User: A phenylalanine on one helix of the target lies among the nonpolar side chains of the site I'm looking at. The target is the ATP-dependent Clp protease adapter protein ClpS from Rhizobium, and its partner is an 81-residue minibinder.

Target sequence: MSDNDVAIKPKTKVKLKLDKPKLYKVLLFNDDYTPREFVVMILKAVFRMSGETGYRVMMTAHKMGSSVVVVCAKDIAETKVKEAMDYAKEAGFPLMFTAEPEE

Starting binder sequence: SPFMDKVERKAKALLEEAVRERFTAQQSIQALVRLFSERFAEAERIGKETGDIEGQIENLEEMIRLFVRLIAAVRRAAAAQ

Computed backbone of the complex, before any changes:
């Protein structure tokens, strides 16, 4: 089993990829219930966007179904997603963010 | 802070109006959304004028915490009817 896995990757010396920290993208998803202004408030307060950038990210999610908010280290991405979703949950909105590995 | 004192006064006035004018929960939520959106824009303008980015973020964070508490309170009041 182990030899077959190694044989599949002929470039075993590509150590540079293994040395880089993995980045995670934070995605914002559109929904029909969360007020647009609340989405922009979250993007400004949690993700430190300007109002203009926040509006554009929110509108991209509206138009395309989702939008990339930021690409950052795993711990930071997960912390920001949790913070944003905790605010939304407290306010009773179904607003959704995820943190997913970037290829 | 003086900024947040004003936000709190405006929110209180809004909620008193909501009782007086018999707002539905949805009307109260929409009014709070509008008020806080305006206050968020004001905080951003102040931060740009003063150069105090950390103070701006702190105000935004305090505002969102207050906002979500008020929305939750409006929803609880509606559920109790």
């Amino acid at each position: 089993m182990s030899d077959n896995d190694v044989a599949i990757k002929p470039k075993t010396k590509v150590k540079l990829k293994l040395d880089k920290p993995k980045l995670y993208k934070v995605l914002l998803f559109n929904d029909d219930y969360t007020p647009r202004e609340f989405v922009v408030m979250i993007l400004k307060a949690v993700f430190r966007m300007s109002g203009e950038t926040g509006y554009r990210v929110m509108m991209t999610a509206h138009k395309m179904g989702s939008s990339v908010v930021v690409v950052c280290a795993k711990d930071i991405a997960e912390t920001k997603v949790k913070e944003a979703m905790d605010y939304a949950k407290e306010a009773g909105f179904p607003l959704m963010f995820t943190a997913e590995p970037e290829e | 802070s003086p900024f947040m004192d004003k936000v709190e006064r405006k929110a209180k006035a809004l909620l008193e109006e909501a009782v007086r004018e018999r707002f539905t929960a949805q009307q109260s939520i929409q009014a709070l959304v509008r008020l806080f959106s305006e206050r968020f824009a004001e905080a951003e303008r102040i931060g740009k004028e003063t150069g105090d980015i950390e103070g701006q973020i702190e105000n935004l964070e305090e505002m969102i915490r207050l906002f979500v508490r008020l929305i939750a309170a409006v929803r609880r009041a509606a559920a109790a009817q």

How do the two fit together?

Reply: That phenylalanine is the target's Phe38, and the binder's third helix covers it with Ile64, Phe67 and Val68. The binder's second helix runs alongside, meeting the target's Glu37, Met41 and Lys44. All structures and outcomes here are computed, and none has been confirmed by experiment. Each variant is compared with the running best, initially the starting design.

User: What is the expected binding outcome of V68L?

Reply: Probably greatly diminished binding. The binder's Val68, on helix 3, nestles among the target's Phe38, Tyr87, Glu90 and Ala91. With leucine, no reliable bound arrangement is predicted. Leucine is also nonpolar but reaches farther, so the space may be too tight for it.

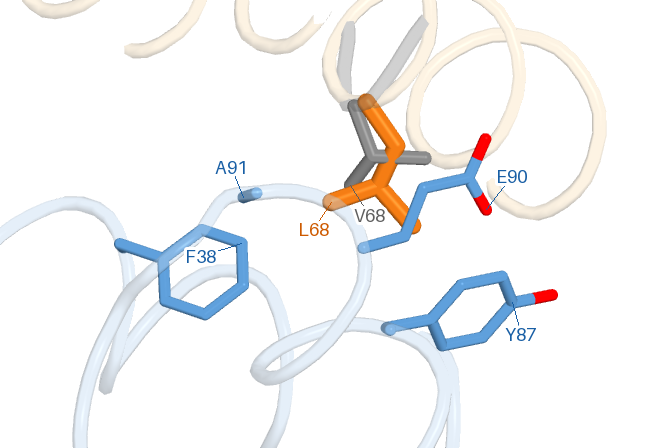
V68L laid onto the earlier design's pose beside the target's Phe38, Tyr87, Glu90 and Ala91, with the old side chain gray, the new one orange and target residues blue. These views use one predicted model apiece and draw its polar contacts as dashes; a bond that most other predictions lack is treated as absent in the text.

User: Is predicted binding to the target preserved in the R75F variant?

Reply: No, it's predicted to be sharply reduced. The binder's Arg75, late in helix 3, hydrogen-bonds to the backbone of the target's Ala91. A phenylalanine side chain cannot make that bond, which may be part of why the binder's placement becomes uncertain.

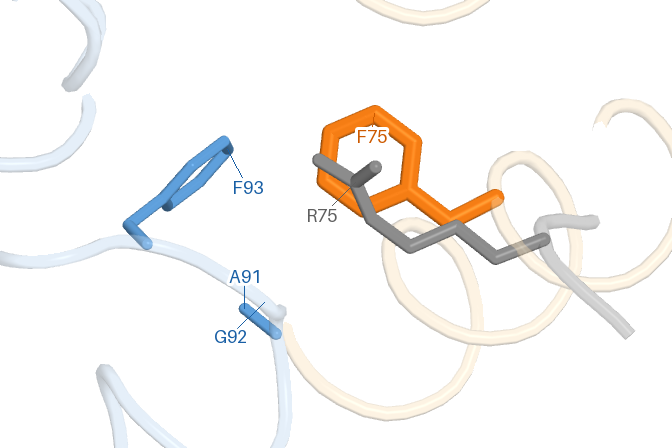
R75F beside the target's Ala91, Gly92 and Phe93.

User: Could E61N give the binder a tighter hold on the target?

Reply: Yes, a tighter hold is predicted. Position 61, on the binder's helix 3, only grazes the target's Ala45 and Tyr87 with either side chain. Farther along, the binder's Arg75 gains contact with the target's Gly92. Removing a negative charge beside a largely nonpolar patch may help, though the local contacts reveal no cause. E61N is carried forward in the running best.

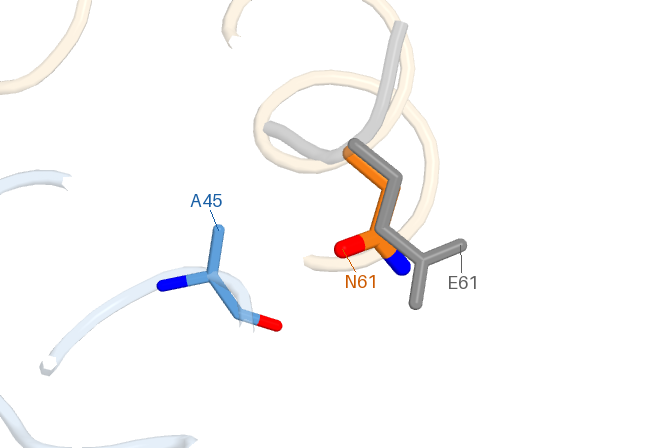
E61N near the target's Ala45.

User: How would R69N change the interaction with the target?

Reply: It would be expected to weaken it greatly. The binder's Arg69, on helix 3, just brushes the target's Glu90, and asparagine does the same. Elsewhere, the binder's Phe40 loses its contact with the target's Ala45. Asparagine is a poor helix former, so at this position it may unsettle the helix and shift the interface.

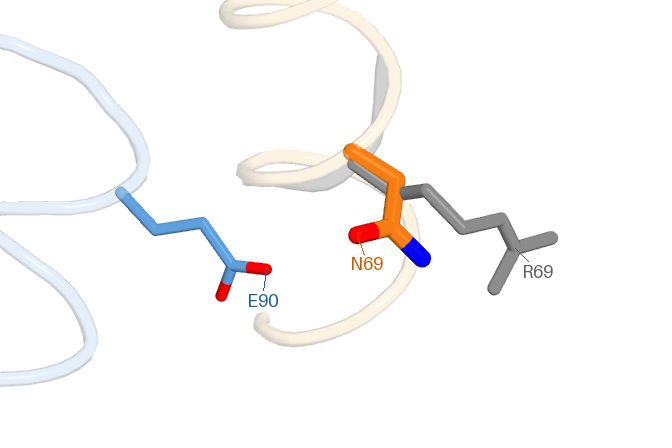
R69N near the target's Glu90.

User: Judge the V68K variant: does predicted binding drop?

Reply: Yes, predicted binding drops steeply. Valine's fit against the target's Phe38, Tyr87, Glu90 and Ala91 gives way to a complex too uncertain to interpret. Lysine would bring a charge into a mostly nonpolar recess, but since uncharged leucine also fares badly, excess length is the likelier common problem.

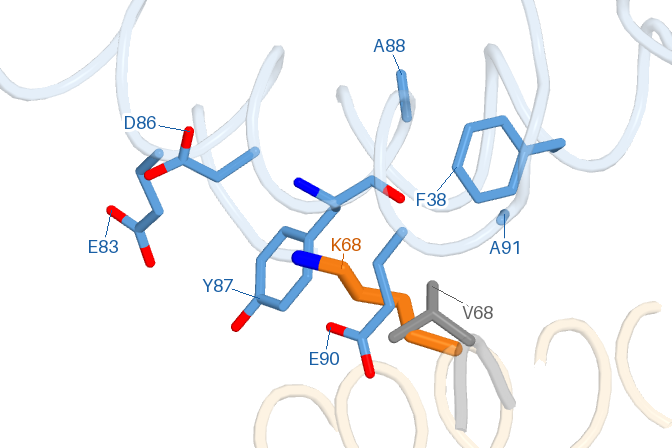
V68K overlaid on the earlier design's pose, among target residues including Phe38, Tyr87, Glu90 and Ala91.

User: Classify the predicted effect of V33R on binding as increased, decreased, or unchanged.

Reply: Decreased, and by a wide predicted margin. The binder's Val33, on helix 2, rests against the target's Pro35 and Glu37. Arginine might seem a good partner for that glutamate, yet the variant has no dependable docked position. Its long, charged side chain may not fit where compact valine does.

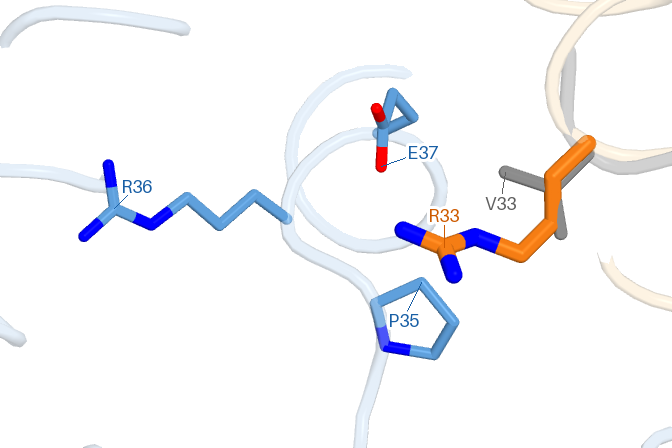
V33R overlaid on the earlier design's pose, beside the target's Pro35, Arg36 and Glu37.

User: What binding outcome is expected from V19K?

Reply: Probably improved binding, according to the prediction. Position 19 lies on the binder's helix 1, where neither valine nor lysine keeps any contact with the target, so the interface doesn't explain the gain. Lysine suits helices and water better than valine does, which may support the binder's own fold. V19K joins E61N in the running best.

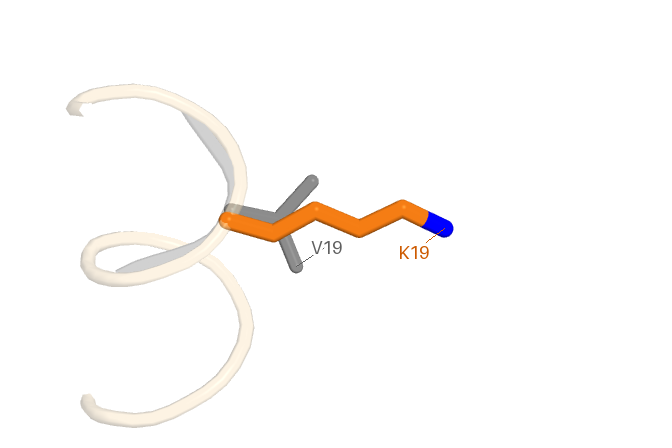
V19K on the binder, with no target residue close enough to be drawn.

User: Does the R75W variant preserve predicted binding?

Reply: No, predicted binding is much reduced. Like the binder's Arg75, tryptophan hydrogen-bonds to the backbone of the target's Ala91, but it gives up the contact with neighboring Gly92. The binder's Phe40 also comes away from the target's Ala45. The hydrogen bond alone thus seems insufficient, and a broad, rigid ring may sit poorly against this loop.

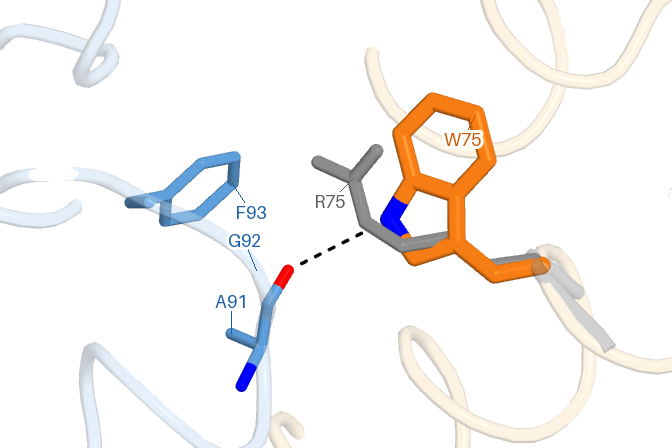
R75W beside the target's Ala91, Gly92 and Phe93.

User: Could R75N tighten the binder's hold?

Reply: No, the modelled hold is looser, though the loss is smaller than with the aromatic substitutions. Asparagine scarcely reaches the target's Ala91, losing both the backbone hydrogen bond and the Gly92 contact. The binder's Glu44 settles against the target's Lys44 without making up the difference. Position 75 appears to need arginine's combination of reach, flexibility and hydrogen bonding.

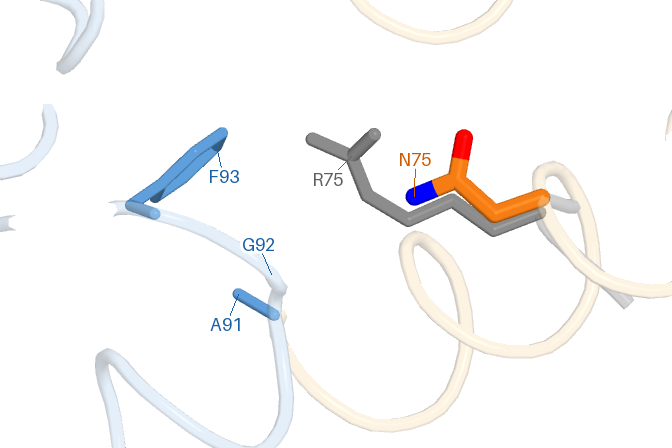
R75N beside the target's Ala91, Gly92 and Phe93.

User: How would E44R alter the interaction?

Reply: It would weaken it severely, by the prediction. The binder's Glu44, on helix 2, forms a salt bridge with the target's Lys44 and a hydrogen bond to the backbone of the target's Gly51. With arginine, the binder cannot be placed with confidence. Reversing the charge probably turns attraction to that lysine into repulsion, and it removes a hydrogen-bond acceptor.

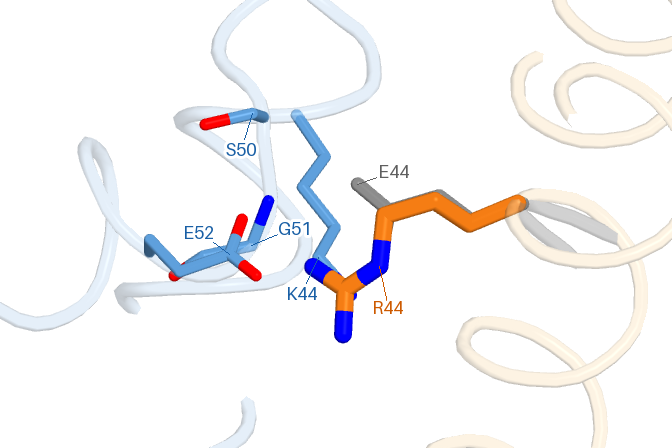
E44R overlaid on the earlier design's pose, beside the target's Lys44, Ser50, Gly51 and Glu52.

User: Judge the I57H variant: does predicted binding fall?

Reply: No, predicted binding climbs. In the running best, Ile57 on helix 3 makes only glancing contact with the target's Arg48, a loop residue. Histidine lies against that arginine and hydrogen-bonds to it, while the binder's Glu54 gains a salt bridge to it as well. Fuller engagement of Arg48 plausibly accounts for the gain. I57H is carried forward with V19K and E61N.

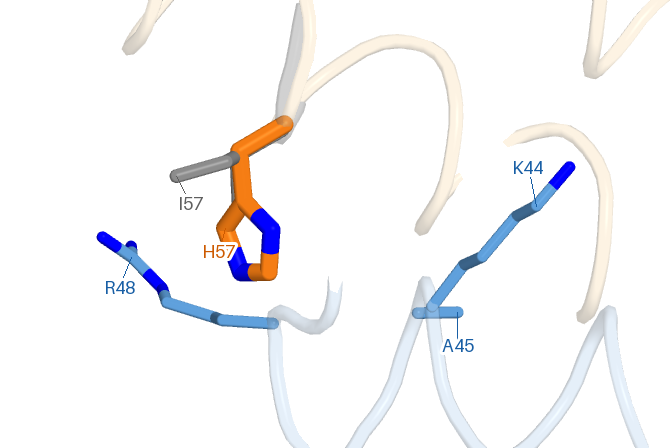
I57H beside the target's Lys44, Ala45 and Arg48.

User: Would you class predicted binding with H57D as increased, decreased, or unchanged?

Reply: Essentially unchanged in the prediction. Aspartate stays against the target's Arg48 and replaces histidine's hydrogen bond with a salt bridge. The binder's Asn61 gains a hydrogen bond to that arginine, and its Phe40 gains a backbone hydrogen bond with the target's Lys44. However, the binder's Glu54 loses its salt bridge to Arg48, so the changes may cancel. His57 stays.

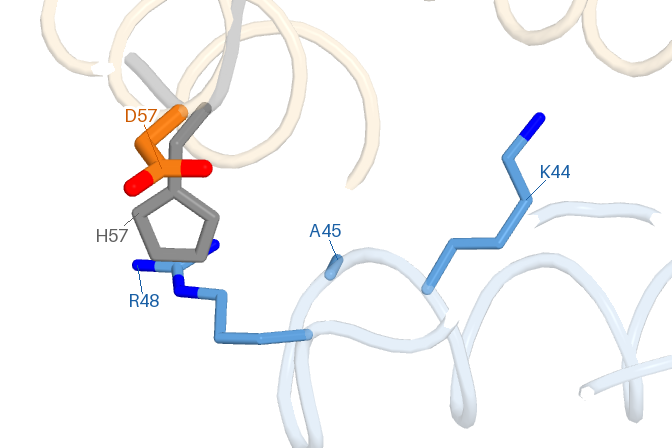
H57D beside the target's Lys44, Ala45 and Arg48.

User: What is the expected outcome of R69Y?

Reply: Binding is expected to stay about the same. Tyrosine, like the binder's Arg69, only skims the target's Glu90. The positive charge therefore seems dispensable, and the earlier loss with asparagine more likely reflects its short side chain or weak helix preference. The running best keeps Arg69.

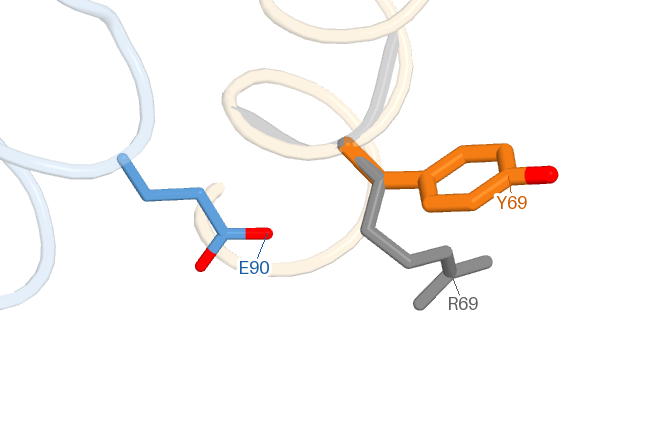
R69Y near the target's Glu90.

User: Is predicted binding preserved with R69F?

Reply: Yes, it's predicted to be essentially preserved. Phenylalanine has the same marginal contact with the target's Glu90 as arginine. This position apparently accepts large side chains with or without a polar group, but there is no clear gain, and the substitution is not kept.

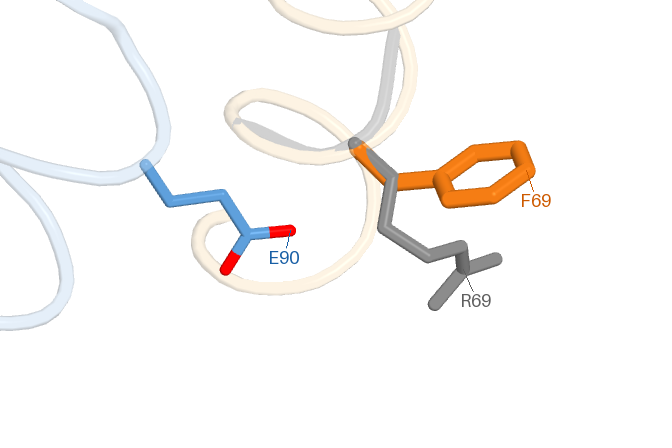
R69F near the target's Glu90.

User: Could A72W give a tighter hold on the target?

Reply: No, a far looser hold is predicted. The binder's Ala72, on helix 3, hardly meets the target's Glu90. Tryptophan presses against that glutamate, but the binder's Ile64 loses contact with the target's Met41. Added bulk at the rim may pry the nonpolar center apart, so Ala72 remains.

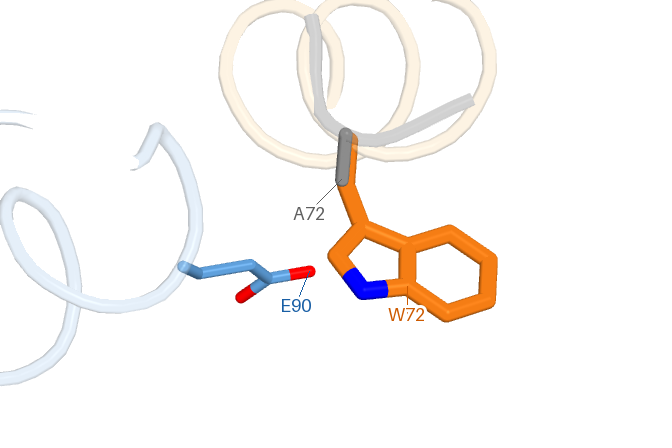
A72W beside the target's Glu90.

User: How would H57F change the interaction?

Reply: It likely wouldn't change it, going by the prediction. Phenylalanine still lies against the target's Arg48 but lacks histidine's hydrogen bond. Since histidine, aspartate and phenylalanine fare alike, close contact with that arginine seems to matter more than any particular polar bond. His57 is retained.

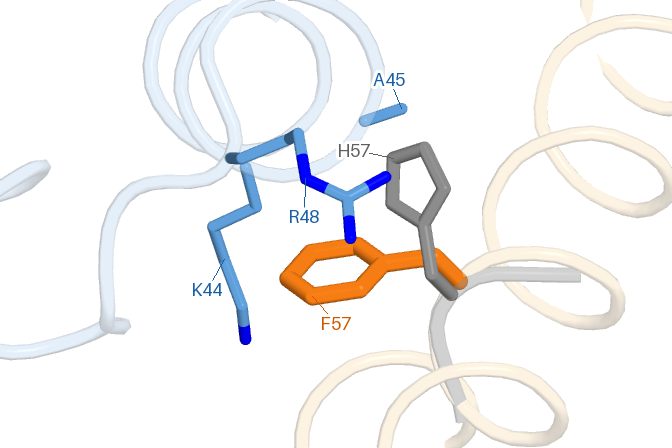
H57F beside the target's Lys44, Ala45 and Arg48.

User: Which design comes out best overall?

Reply: The V19K/I57H/E61N variant, which is predicted to bind far better than the starting design and has a confidently modelled interface.

Final binder sequence: SPFMDKVERKAKALLEEAKRERFTAQQSIQALVRLFSERFAEAERIGKETGDIEGQHENLNEMIRLFVRLIAAVRRAAAAQ

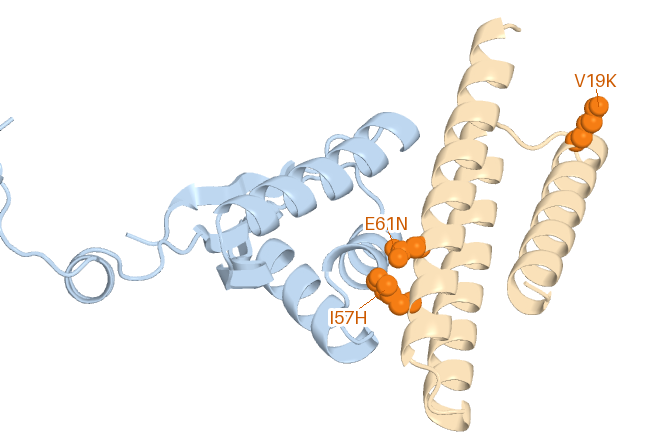
The whole final complex, with the target pale blue, the binder pale orange and the V19K/I57H/E61N side chains as orange spheres.

User: What does this target want from a binder?

Reply: The predictions favor a nonpolar center with polar anchors around it. The binder's Phe36, Phe40, Leu60, Ile64, Phe67, Val68 and Ile71 cover the patch formed by the target's Phe38, Met41, Ile42, Ala45, Tyr87 and Ala91. Of those binder positions only 68 is varied, and it favors compact valine, as does position 33 beside the target's Pro35.

Around that center, the predictions favor glutamate at binder position 44 for the target's Lys44 and Gly51, and arginine at 75 for the target's Ala91 and Gly92. Position 57 does best with a side chain that lies against the target's Arg48, whether histidine, aspartate or phenylalanine. The binder's Asn61 and Lys19 help for less clear reasons, and position 69 accepts arginine, tyrosine or phenylalanine.

They disfavor longer side chains at binder position 68, arginine at 33, charge reversal at 44, asparagine at 69, tryptophan's bulk at 72, and aromatic or short replacements at 75.